# Side-chain substitutions in a minibinder against a Kitasatospora phosphatase

The starting design is a 65-residue minibinder whose target is a tyrosine-protein phosphatase from Kitasatospora. All structures and binding effects described here come from computation, not measurement.

Target sequence: MTDPTGRTAPVWPADTSGDAHRAWRVLPGIFAAGVRADAWDLPDRPTEVVCLSRTVPKVYDRSTRKIVRVHHRPFTYWESADPAGLLGELVEEIRDLAPGRQLVLHCTLGLDRTGAVALALLVRQGLTADQAVAAYRTRRVRLPALDALDVFLSYASRQALEASAGDVRQGAASCG

Starting design: GSVRVEIEYDPETRKADVTVYDEDGNVLARLKGVTLDNVVDEILEYLDDDEEEELIDYLFELVSR

The binder's first helix sets D37, N38 and D41 around target R113. Its second helix lays I56 and F60 against largely nonpolar surface, with acidic residues reaching target R36 and R62. From the second strand, R14 and K15 pair with target D112 and D147. Each candidate modifies the best design so far, called the parent sequence.

1. E53→K reverses a charge in the second helix, where the glutamate rests against target V59. Carrying it, the binder is predicted to interact more weakly than the parent sequence. The lysine only grazes target R62, and binder I56 loses target V59. A positive charge probably sits poorly near that arginine.

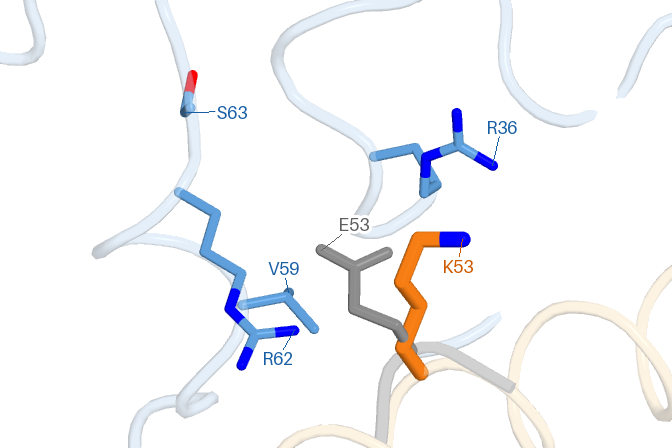
E53→K, with the old side chain gray, the new one orange, and target R36, V59, R62 and S63 blue. These views use one predicted model apiece and draw its polar contacts as dashes; the text counts only contacts that most of the models share.

2. F60→H replaces a second-helix ring lying against target A20, H21 and L109. This variant is a weaker binder in the model. Histidine keeps only target L109, suggesting that a smaller, more polar ring fills the site less well.

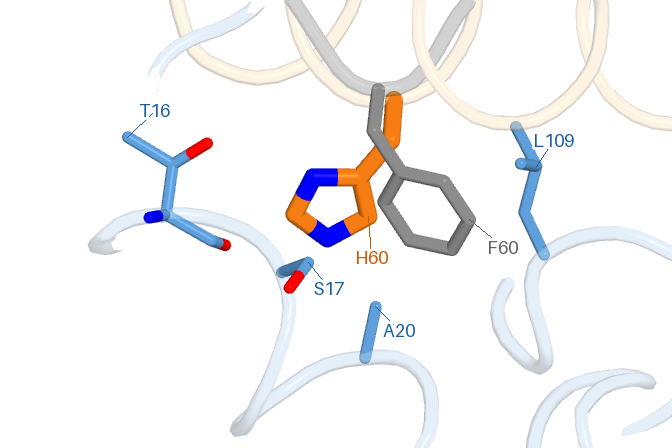
F60→H near target A20 and L109, with the old binder laid onto the new pose.

3. L36→E puts an acid in the first helix, where leucine touches target L109. It may render the binder less potent, the prediction suggests. Glutamate retains that contact and adds a salt bridge to target R142, which perhaps fails to repay the cost of placing a charge against nonpolar surface.

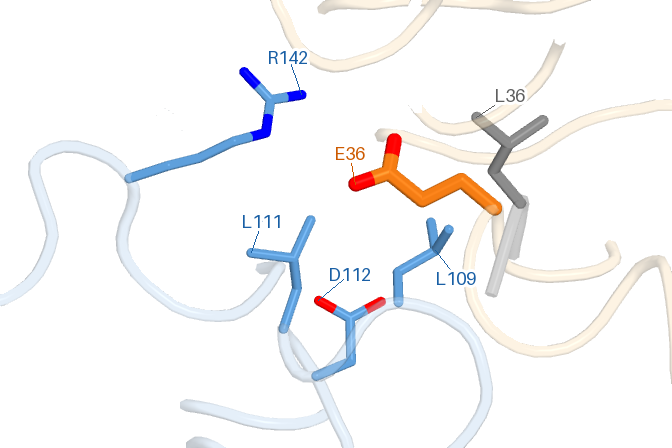
L36→E among target L109, L111, D112 and R142.

4. D41→Q alters a first-helix aspartate that pairs with target R113, touches target S53 and hydrogen-bonds to the backbone of target R54. Predicted affinity drops sharply. No reliable pose emerges, so the new contacts are unknown, but the longer, neutral glutamine presumably cannot stand in for the charged anchor.

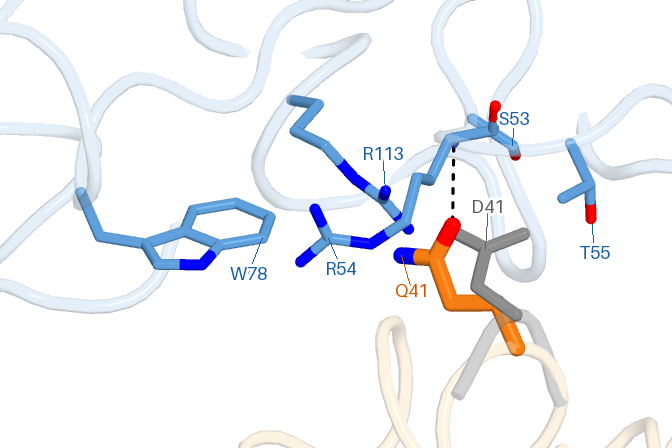
D41→Q with target S53, R54, T55, W78 and R113.

5. K15→Y removes the second-strand lysine that forms a salt bridge with target D147. With tyrosine, the modelled interaction is stronger, and this candidate becomes the parent sequence. The ring only brushes target A145, L146 and D147, while binder D37, N38 and D41 gain hydrogen bonds to target R113, Y77 and R54, respectively. The benefit may come indirectly, from a better-seated first helix.

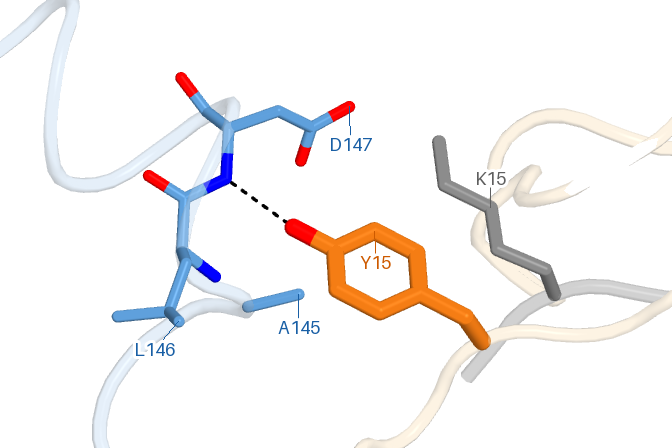
K15→Y beside target A145, L146 and D147.

6. R14→V/F60→L changes the strand arginine, now touching target R142 and the backbone of target L143, along with the ring on target A20, H21 and L109. The variant is computed to be a far weaker binder. Valine loses target L143, leucine loses target A20, and binder N38 gives up its hydrogen bonds. Either substitution could be responsible.

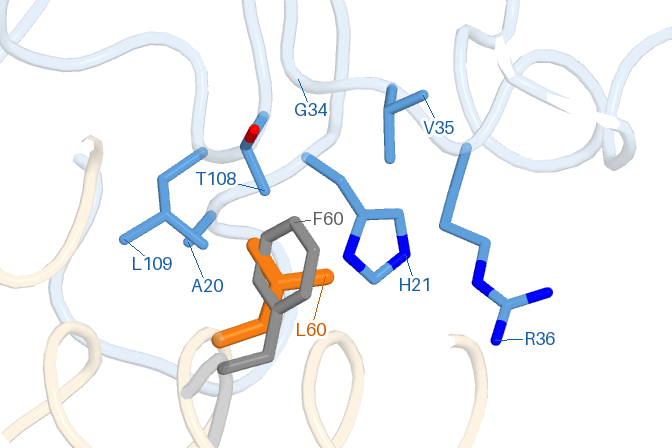
F60→L with target A20, H21, V35, R36, T108 and L109.

7. N38→L/E52→M replaces an asparagine hydrogen-bonded to target Y77 and R113, and a second-helix glutamate that skims target T55. The pair is expected to leave the binder much less potent. Leucine keeps the asparagine's contact with target W78 but cannot make its hydrogen bonds, and methionine hardly reaches target K58. The lost bonds are a plausible cause, though neither substitution is tested alone.

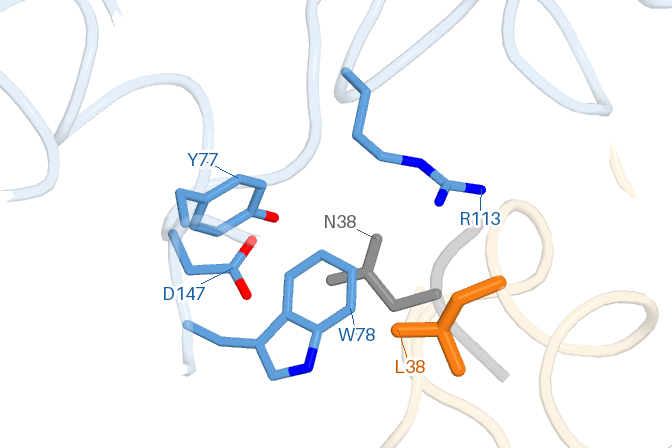
N38→L among target Y77, W78, R113 and D147.

8. E42→K/F60→Y changes a first-helix glutamate lying on target W78 and the ring on target A20, H21 and L109. Predicted affinity goes up, and both substitutions join the parent sequence. Lysine stays on target W78. Tyrosine retains target H21 and L109 while hydrogen-bonding to the backbone of target V35, R36 and T108. Adding a hydroxyl without sacrificing the ring could explain the gain, but the lysine's share is unknown.

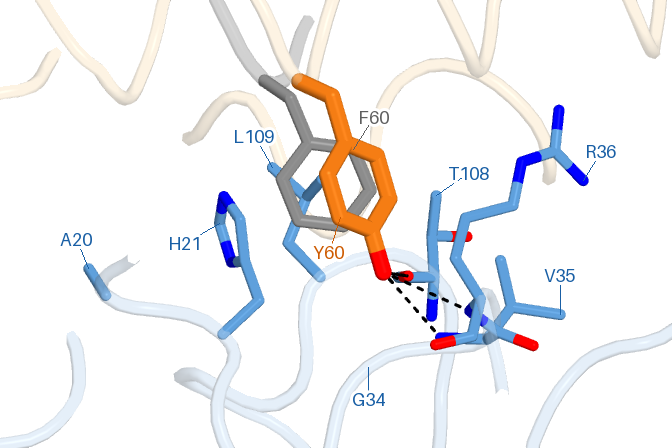
F60→Y with target A20, H21, V35, R36, T108 and L109.

9. R14→M removes a positive charge lying against the likewise positive target R142. The computed interaction roughly matches that of the parent sequence, which is retained. Methionine also leans on target R142, so the apparent repulsion probably costs little.

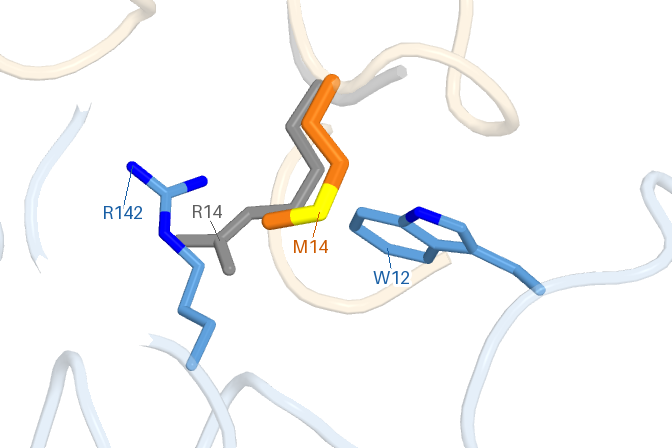
R14→M near target W12 and R142, with the old binder superimposed on the new pose.

10. E52→R swaps out a glutamate that now hydrogen-bonds to target T55. The variant is predicted to be about as effective a binder and is not adopted. Arginine makes only glancing contact with that threonine, suggesting the bond is dispensable.

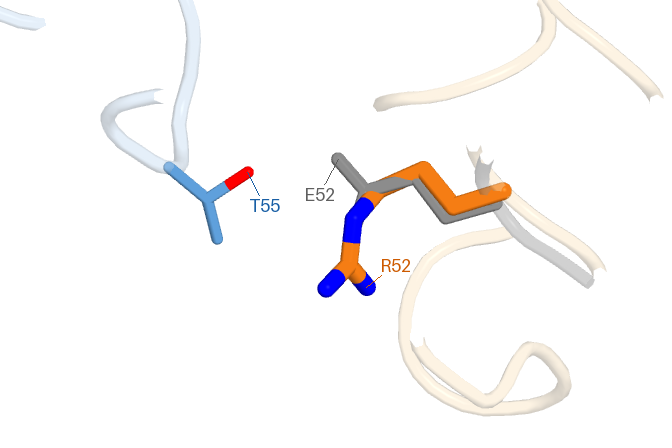
E52→R beside target T55.

11. S2→G trims a loop residue near the binder's amino terminus that has no lasting target contact. Modelled potency is essentially unchanged, and the serine stays. Glycine makes no steady contact either, as fits a position away from the interface.

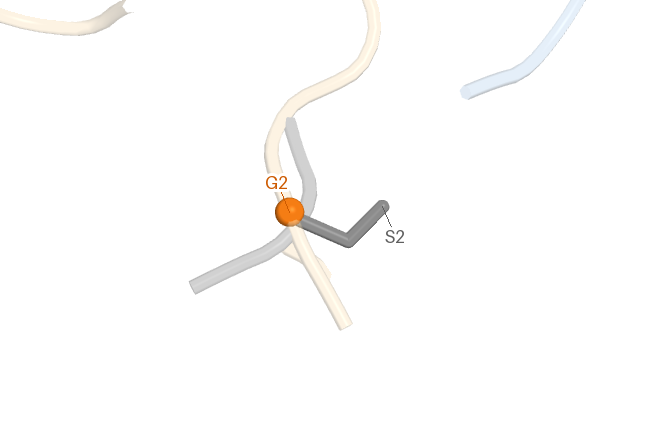
S2→G, with the old binder laid onto the new pose and no target residue close enough to draw.

12. N38→Q lengthens the first-helix amide that bonds to target Y77 and R113 and touches target W78. Predicted affinity falls steeply. Glutamine keeps the aromatic neighbours but bonds to target D147 in place of target R113, and binder Y15 loses target A145. Together with the leucine candidate, this suggests the site needs both the polarity and the short reach of asparagine.

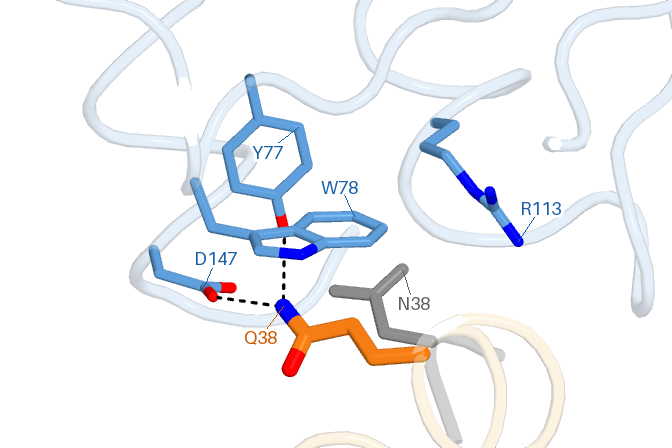
N38→Q among target Y77, W78, R113 and D147.

13. E12→W puts a large ring at a loop position with no persistent target contact. Carrying it, the binder is predicted to interact about as strongly as the parent sequence, which stands. Tryptophan finds no stable partner, so its extra surface apparently goes unused.

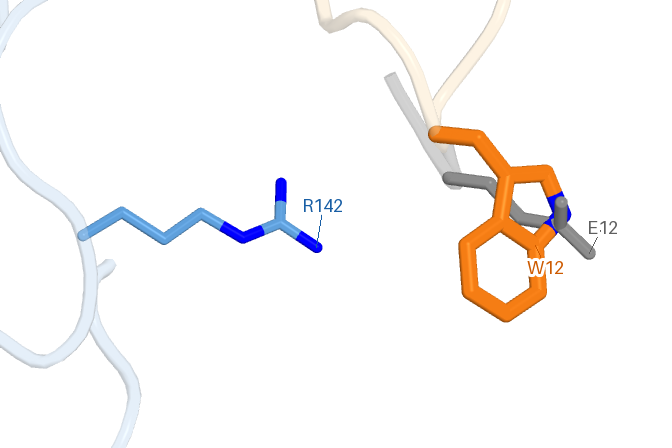
E12→W near target R142.

14. L44→D/D57→G replaces a first-helix leucine resting on target R54 and T55, and a second-helix aspartate paired with target R36. The variant is modelled as a weaker binder. The new aspartate trades packing for a salt bridge with target R54. Glycine scarcely meets target R36, and binder E53 and I56 lose that arginine too. From this candidate alone, either site could account for the decline.

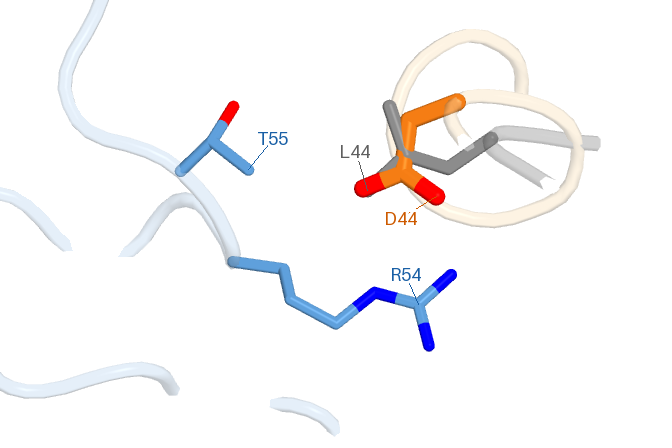
L44→D beside target R54 and T55.

15. E52→R/D57→G removes the second-helix acids that engage target T55 and R36. Expected potency is about equal, and the parent sequence is kept. Both new residues make only faint contact with those partners. Since E52→R is also neutral alone, D57→G appears tolerable, which points to L44→D as the likelier cause of the previous decline.

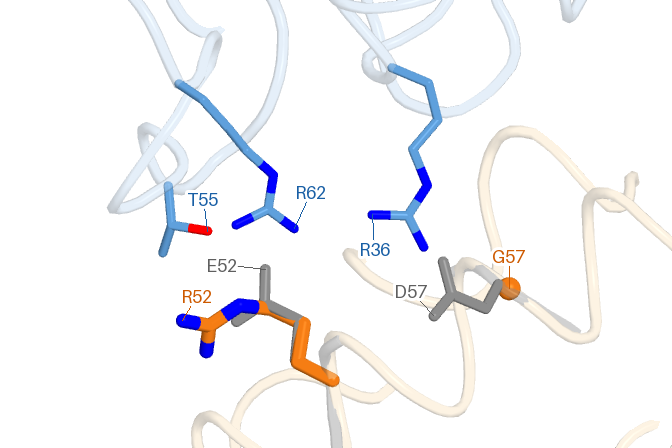
E52→R/D57→G with target R36, T55 and R62.

16. R14→M/T35→A changes the arginine beside target R142 and a loop threonine that hydrogen-bonds to target D112 and touches target A145. Predicted affinity stays about the same, so neither is carried forward. Alanine largely loses the threonine's contacts, while methionine lies against target L111 and R142, and binder L36 gains target L109. The new packing may offset the loss, or the hydrogen bond may matter little.

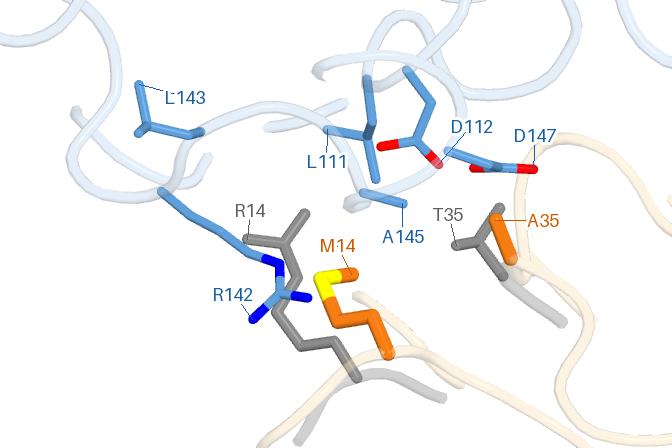
R14→M/T35→A with target L111, D112, R142 and A145.

The best design overall is candidate 8, which carries K15→Y/E42→K/F60→Y and is predicted to bind far better than the start, with a confidently modelled interface.

Final design: GSVRVEIEYDPETRYADVTVYDEDGNVLARLKGVTLDNVVDKILEYLDDDEEEELIDYLYELVSR

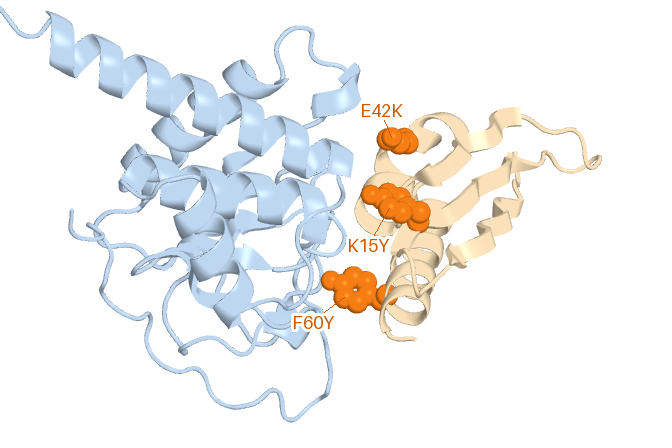
The final complex, with the target pale blue, the binder pale orange and the K15→Y/E42→K/F60→Y side chains as orange spheres.

The predictions favor a binder that surrounds target R113 with short polar side chains: aspartate at 41 for the salt bridge and asparagine at 38 to link target Y77 and R113. Binder D37 bonds extensively to the neighbouring target backbone, although it is never varied. Around this core, the models prefer tyrosine at 15, leucine over an acid at 36 and probably at 44, and a large aromatic ring at 60. The best-performing ring is tyrosine, tested only alongside lysine at 42.

Binder positions 2, 12, 35, 52 and 57 tolerate the substitutions described as neutral above, and 14 accepts methionine. The predictions argue against glutamine at 38 or 41, a smaller side chain at 60 and a positive charge at 53. They also discourage exchanging an interface leucine for an acid, even when it gains a salt bridge.